Researcher: The target is a Thermotogota protein with a ribosomal protein eL8/eL30/eS12/Gadd45 domain. Its sequence is: MNEKKILSYLGFARKANRIVFGKEMIRSYLRENRRKKVLIVASDTSDSIKLDWRKRCQSHGAFYVELEHTNKLNLARAVGLNNISAIGITDEGLAAEIIKLVRPGGEDNAKDQSV

The binder is an antibody Fv, with these starting heavy and light chains: VH: EVQLVESGGGLVQPGGSLRLSCAASGFKFIFNKMNWVRQAPGKGLEWVGEIDFLSPPTTTHYAESVKGRFTISRDDSKNSLYLQMNSLKTEDTAVYYCARFLHNIFIVGKKDGNKDPWGQGTTVTVSS VL: DIVMTQTPLSLSVTPGQPASISCKSSQSLVNKYGNTHLNWVLQKPGQSPQRLIYEAEYRDSGVPDRFSGSGSGTDFTLKISRVEAEDVGVYYCMQGRELPTFGQGTKLEIK

Backbone model:
Amino acid sequence: MNEKKILSYLGFARKANRIVFGKEMIRSYLRENRRKKVLIVASDTSDSIKLDWRKRCQSHGAFYVELEHTNKLNLARAVGLNNISAIGITDEGLAAEIIKLVRPGGEDNAKDQSV
Amino acid sequence: EVQLVESGGGLVQPGGSLRLSCAASGFKFIFNKMNWVRQAPGKGLEWVGEIDFLSPPTTTHYAESVKGRFTISRDDSKNSLYLQMNSLKTEDTAVYYCARFLHNIFIVGKKDGNKDPWGQGTTVTVSS
Amino acid sequence: DIVMTQTPLSLSVTPGQPASISCKSSQSLVNKYGNTHLNWVLQKPGQSPQRLIYEAEYRDSGVPDRFSGSGSGTDFTLKISRVEAEDVGVYYCMQGRELPTFGQGTKLEIK
């Protein structure tokens, strides 16, 4: 369920021209001095590539989001592209929405608004 | 289920050595920075050191109180973390925990993969 | 090293009453990307520590909503709106901006 919603947000980001893909473009994006950097990684990405992206996200203060059930094919289809394993998001609002979906305890933190 | 289990604690004389182990399960150990934290009897938590992830030689950092005496290592094929303690002092007497401290890393659909697990601890007593 | 100072060091509370714990850091815990590296950790009697609050304000999974965290920069607060018997233990603030350090701990007891 959460992964389908993440893919929907990625589709919106693509239409707004607010995604980054490709190894060198993602590396440049991660170095930028910007808030709410998010990298979305497909489930069947190799362990060596996942390790590299996790380390780079740690070094540059970016959020690393690894999908469990969305492979490279389905990730690419969600954004109308081919052969991609990772997508960065340059829209802060959409990045913030994705972070809310994936952070531990997110549903529990929303309860404060029900009063 | 995510678990960390420490072992290797015991009684040792000042100047002695001891090696602690931490067995990890329920998550991809090779993707994670790992930590040792200790707690002296009746005292608070004190961070001991960390070992980062990626290819050897893997970066380590230590609290000033143990630098030069303690060495952290990992064996990713065995999902295991180690603490080699040399030149032990009475002030090293503590319960030793292994722990994972995540930051900005989210694995969708695996709630336990996003937690900061701590082990149960293993007791080291340094006494003459 | 970033020094973490907790107040009070001990707290005795009647069940159902609120509790508040302060944590001050010697340097800002906010990095250049706006991330706040402050966690609250609870160690219940006879148990290992467990994370309650991360990034100063977010409750971990399964943490009751009577726990809340707030603060920014160098001043942080953990509040319990109505203390229950199961809340007894020692509460630590912990920073991860640099090499981790802990506050001294605040022991919470029931009156």

Where does it sit on the target?

Modeller: Heavy CDR-H3 pairs with the target strand around Tyr64 and Glu66, while CDR-H1 and CDR-H2 meet the helix spanning Asp47 to Gln58. The light chain reaches the target near Gly61 and Pro104. Numbering is sequential along each chain. Both the structures and the binding effects are computed, not measured.

Researcher: Each trial is compared with the working design, the best one so far. What does heavy N32L do?

Modeller: It ranks worse. Heavy Asn32, in CDR-H1, only grazes target Arg54, and leucine does the same, so the contacts don't explain the loss. The start remains the working design.

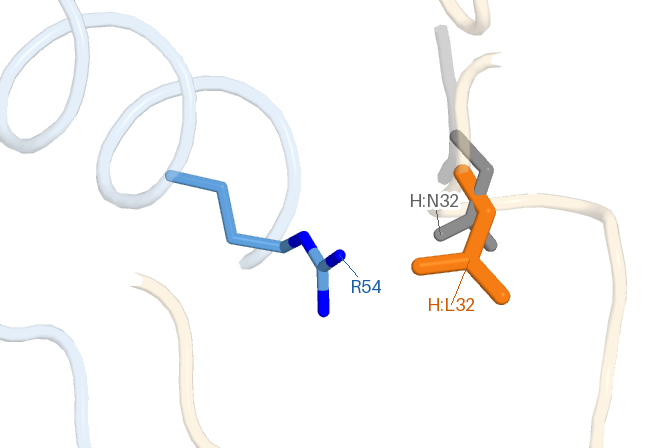
Heavy N32L beside target Arg54, with the old side chain gray, the new one orange and the target's residues blue. Here and below, any dashes link polar atoms that lie close in one sampled model; only those that persist from model to model count as bonds in the text.

Researcher: What about heavy P56D together with heavy N104M?

Modeller: Predicted binding is stronger, and both swaps are carried forward. Heavy position 56, in CDR-H2, has no consistent target contact before or after. In CDR-H3, heavy Asn104 rests against target Phe63 and shares a backbone hydrogen bond with Tyr64. Methionine keeps these and also covers target Gly61 and Ala62, a patch that plausibly suits a flexible, nonpolar side chain. Nearby, heavy Phe106 gains contact with target Val65, and heavy Val108 with target Leu67. Since the swaps come together, neither can take the credit alone.

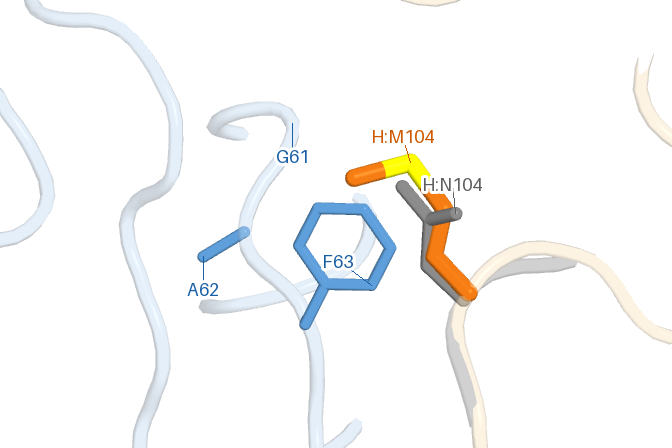
Heavy N104M with target Gly61, Ala62 and Phe63.

Researcher: How does heavy N114R fare?

Modeller: Its predicted effect is negative, so asparagine stays. Both residues lie against target Pro104 from this CDR-H3 position. Arginine adds bulk and charge without finding a new partner, though the contacts show no clear cause.

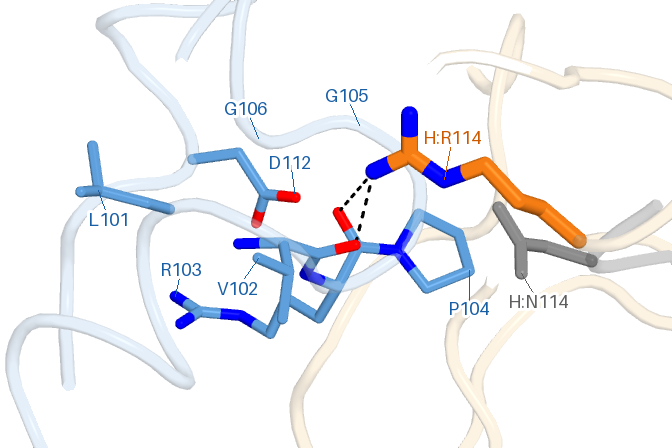
Heavy N114R near target Arg103, Pro104 and Gly105.

Researcher: And heavy F106D?

Modeller: It ranks far worse and is dropped. Heavy Phe106, in CDR-H3, nestles among target Phe63, Val65, Val102, Arg103 and Pro104, while its backbone pairs with Tyr64 and Glu66. Aspartate gives all that up for a salt bridge to target Arg54. The pose shifts, and heavy Ile105 replaces heavy Met104 in bonding to target Tyr64. A small, charged side chain probably cannot stand in for a ring on this largely nonpolar surface.

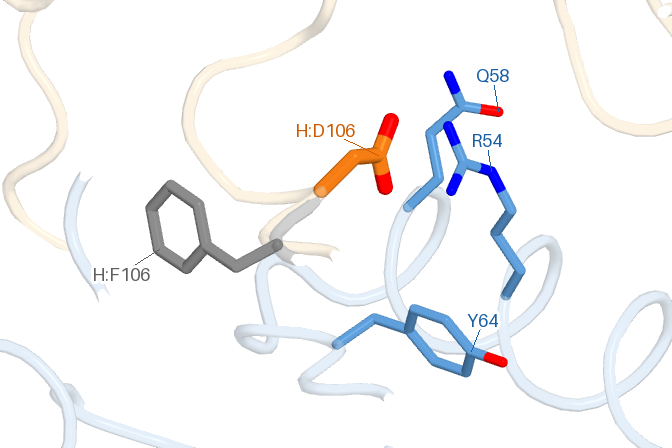
Heavy F106D, with the old binder laid onto the new pose, near target Arg54, Gln58 and Tyr64.

Researcher: What happens with heavy F53M?

Modeller: The modelled interaction gets stronger, and the swap joins the working design. In CDR-H2, methionine touches target Leu51, Arg54 and Lys55 as phenylalanine does, though a backbone hydrogen bond to Lys55 goes. Heavy Ile30 now reaches target Asp47, and heavy Val108 reaches target Ile6. Meanwhile, target Arg54 loses its bond to the heavy Phe31 backbone and its contact with heavy Ile105. A flexible side chain may let the loops settle better, but the contact changes are mixed.

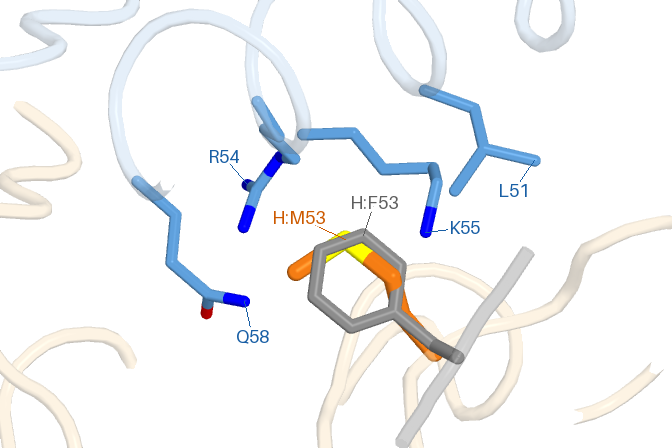
Heavy F53M with target Leu51, Arg54, Lys55 and Gln58.

Researcher: What does light Y33H do?

Modeller: Predicted binding is weaker, so tyrosine is retained. Light Tyr33, in CDR-L1, leans on target Lys37, His60 and Gly61. Histidine hydrogen-bonds to the backbones of target Arg34 and His60, but stays packed only against Gly61. Light Asn35 also gains a bond to the target Gly61 backbone. The added polar contacts apparently don't repay the loss of the larger ring.

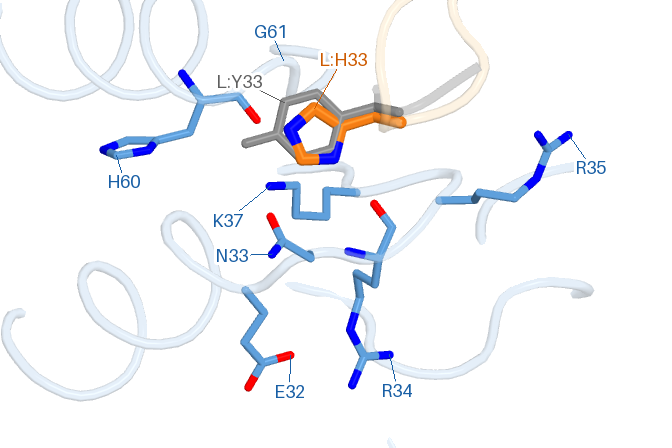
Light Y33H near target Arg34, Lys37, His60 and Gly61.

Researcher: And the trial pairing heavy D52N with heavy L54I?

Modeller: The pair is predicted to be harmful, and neither swap is kept. Both sit in CDR-H2. Heavy Asp52 forms a salt bridge with target Lys55 in the starting design, but by now it only brushes Gln58, as does asparagine. At heavy position 54, isoleucine loses leucine's contact with target Leu51 and gains a backbone hydrogen bond to Lys55. The lost packing or the lost charge could matter, and this trial cannot separate them.

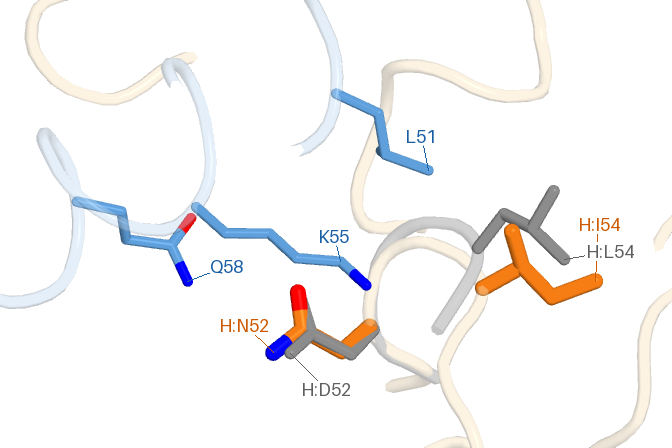
Heavy L54I and D52N with target Leu51, Lys55 and Gln58.

Researcher: How about light Y58E?

Modeller: That swap ranks worse and is set aside. Light Tyr58, in CDR-L2, lies against target Arg103. Glutamate keeps contact and forms a salt bridge, but light Glu55 loses its own bridge to that arginine. The swap seems merely to move a charge pairing, at the cost of a ring suited to arginine's flat, positive end.

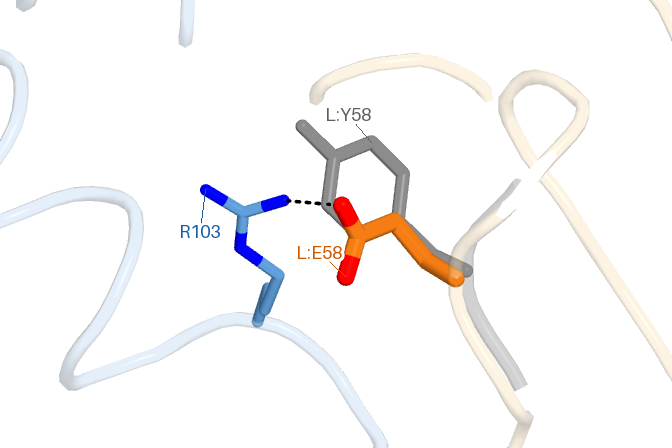
Light Y58E beside target Arg103.

Researcher: What comes of heavy I30P?

Modeller: The modelled interaction gets weaker, so isoleucine stays. Heavy Ile30, in CDR-H1, sits against target Asp47, whereas proline only skims Leu51. Heavy Phe31 and Asn32 gain hydrogen bonds to target Arg54, but heavy Lys28 approaches the like charge of target Lys50, and heavy Asn114 leaves target Pro104. Proline's constrained backbone may reshape the loop unfavorably.

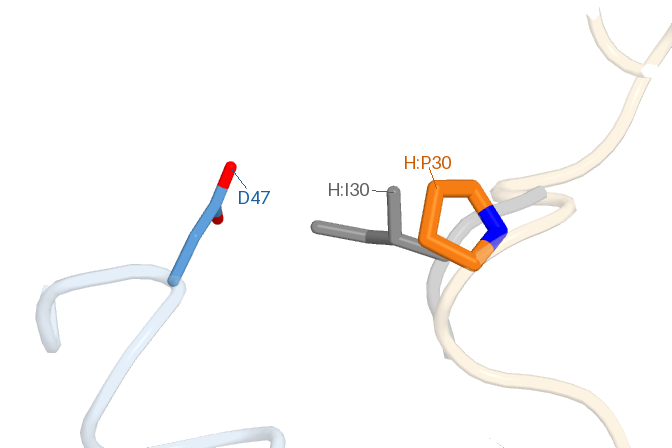
Heavy I30P beside target Asp47.

Researcher: And heavy G109Y?

Modeller: The predicted effect is negative, leaving the working design unchanged. Heavy Gly109, in CDR-H3, has only glancing contact with target Met1 and Glu68, and tyrosine just grazes Glu66. Further along the loop, heavy Met104 loses target Ala62, Phe63 and its backbone bond with Tyr64. Glycine's small size or flexibility may help the loop lie along the strand.

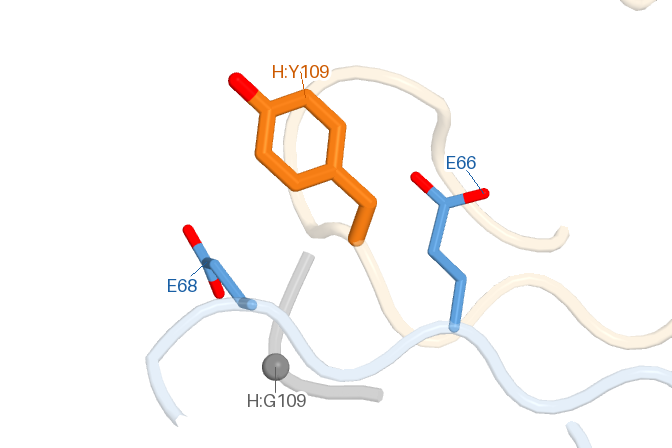
Heavy G109Y, with the old binder laid onto the new pose, near target Glu66 and Glu68.

Researcher: What does heavy I107Y change?

Modeller: It is predicted to be harmless, ranking about the same, and is not carried forward. Tyrosine keeps this CDR-H3 position's contact with target Glu66 and adds a hydrogen bond to Arg54. Heavy Ile105 also regains contact with that arginine. Extra contacts alone evidently don't ensure a better prediction.

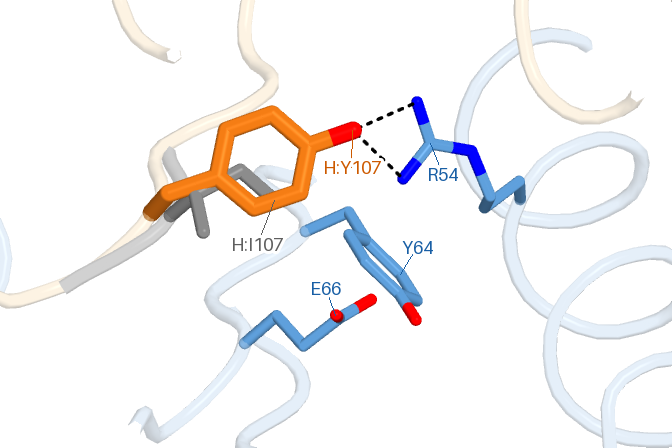
Heavy I107Y with target Arg54, Tyr64 and Glu66.

Researcher: How does heavy M104V compare?

Modeller: Predicted binding is weaker, and methionine remains. Heavy Met104 covers target Gly61, Ala62 and Phe63, while valine hardly reaches Phe63. Backbone pairing with target Tyr64 passes from heavy positions 104 and 106 to heavy Ile105, and heavy Phe106 loses target Phe63. The short, branched side chain seems to disturb how the loop lines up with the strand.

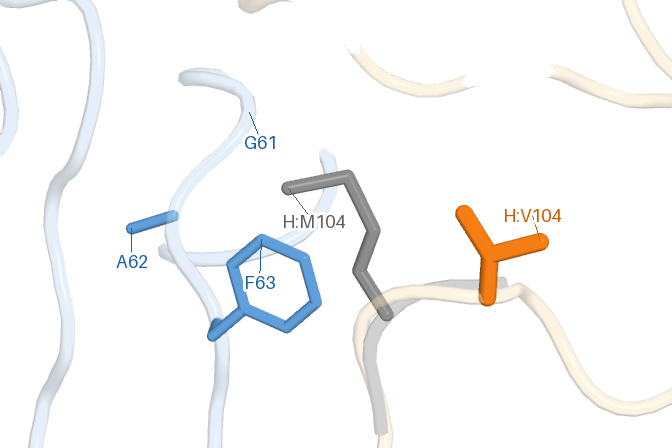
Heavy M104V with target Gly61, Ala62 and Phe63.

Researcher: What about heavy F31L?

Modeller: It is predicted to be helpful and enters the working design. In CDR-H1, leucine keeps phenylalanine's contacts with target Asp47, Lys50, Leu51 and Arg54, and the backbone hydrogen bond to Arg54 returns. Heavy Ile105 touches that arginine again, and heavy Val108 gains backbone pairing with target Glu68. Leucine may fit the helix more comfortably. The restored arginine contacts also appear in variants that rank worse, so they are unlikely to be the whole reason.

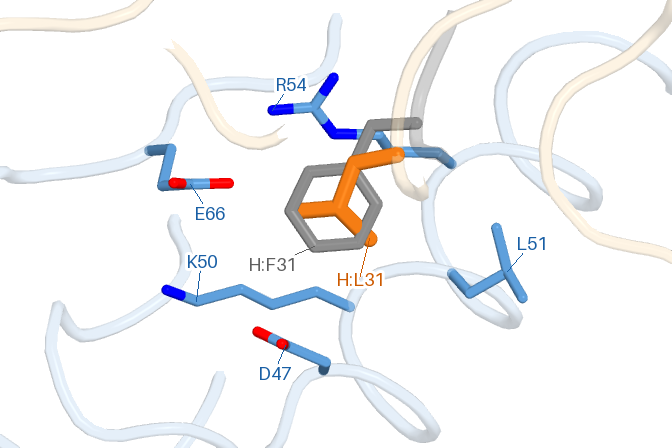
Heavy F31L with target Asp47, Lys50, Leu51 and Arg54.

Researcher: And heavy M104R?

Modeller: It ranks worse and is not kept. Arginine preserves the contact with target Phe63 and the backbone bond with Tyr64, but loses Gly61 and Ala62. Heavy Phe106 also loses target Val65, heavy Ile107 loses target Glu66, and heavy Val108 loses its pairing with target Glu68. New light-chain contacts with target Arg103 and Asn109 apparently don't compensate. Length alone seems insufficient here: of asparagine, valine, arginine and methionine, only methionine covers the whole patch.

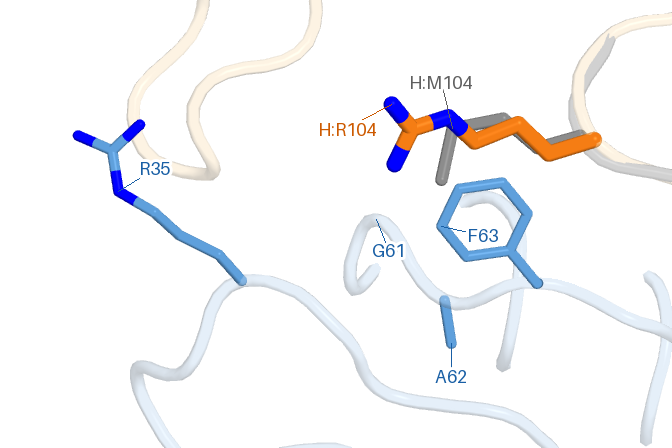
Heavy M104R with target Arg35, Gly61, Ala62 and Phe63.

Researcher: Which design is best overall?

Modeller: The one carrying heavy F31L, F53M, P56D and N104M, with the light chain unchanged. It ranks far better than the start, and its interface is predicted with confidence. Its sequences are: VH: EVQLVESGGGLVQPGGSLRLSCAASGFKFILNKMNWVRQAPGKGLEWVGEIDMLSDPTTTHYAESVKGRFTISRDDSKNSLYLQMNSLKTEDTAVYYCARFLHMIFIVGKKDGNKDPWGQGTTVTVSS VL: DIVMTQTPLSLSVTPGQPASISCKSSQSLVNKYGNTHLNWVLQKPGQSPQRLIYEAEYRDSGVPDRFSGSGSGTDFTLKISRVEAEDVGVYYCMQGRELPTFGQGTKLEIK

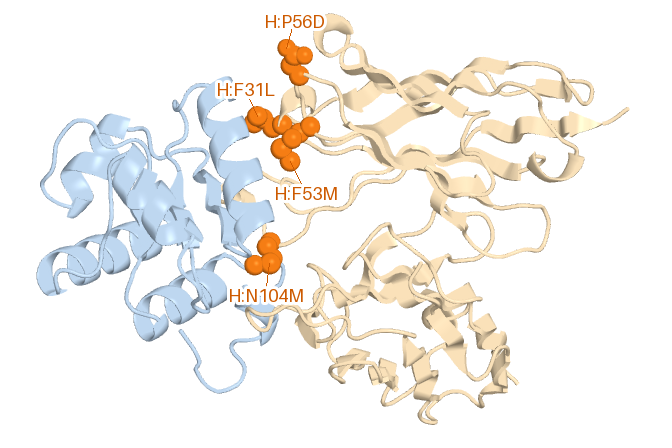
The whole final complex, with the target pale blue, the binder pale orange and the side chains that differ from the start as orange spheres.

Researcher: What does this target want from a binder?

Modeller: The predictions favor a CDR-H3 whose backbone pairs with target Tyr64, Glu66 and Glu68, with nonpolar side chains packed alongside. On the heavy chain, that means a long, flexible methionine at 104, phenylalanine at 106 and glycine rather than tyrosine at 109, while 107 accepts isoleucine or tyrosine. Against the target helix, they favor heavy Ile30, Leu31 and Met53, with aliphatic side chains outranking phenylalanine at 31 and 53. On the light chain, they favor tyrosines at 33 and 58.

Above all, they argue against aspartate at heavy 106. They also disfavor valine or arginine at heavy 104, proline at heavy 30, and giving up broad packing for a new salt bridge or hydrogen bond.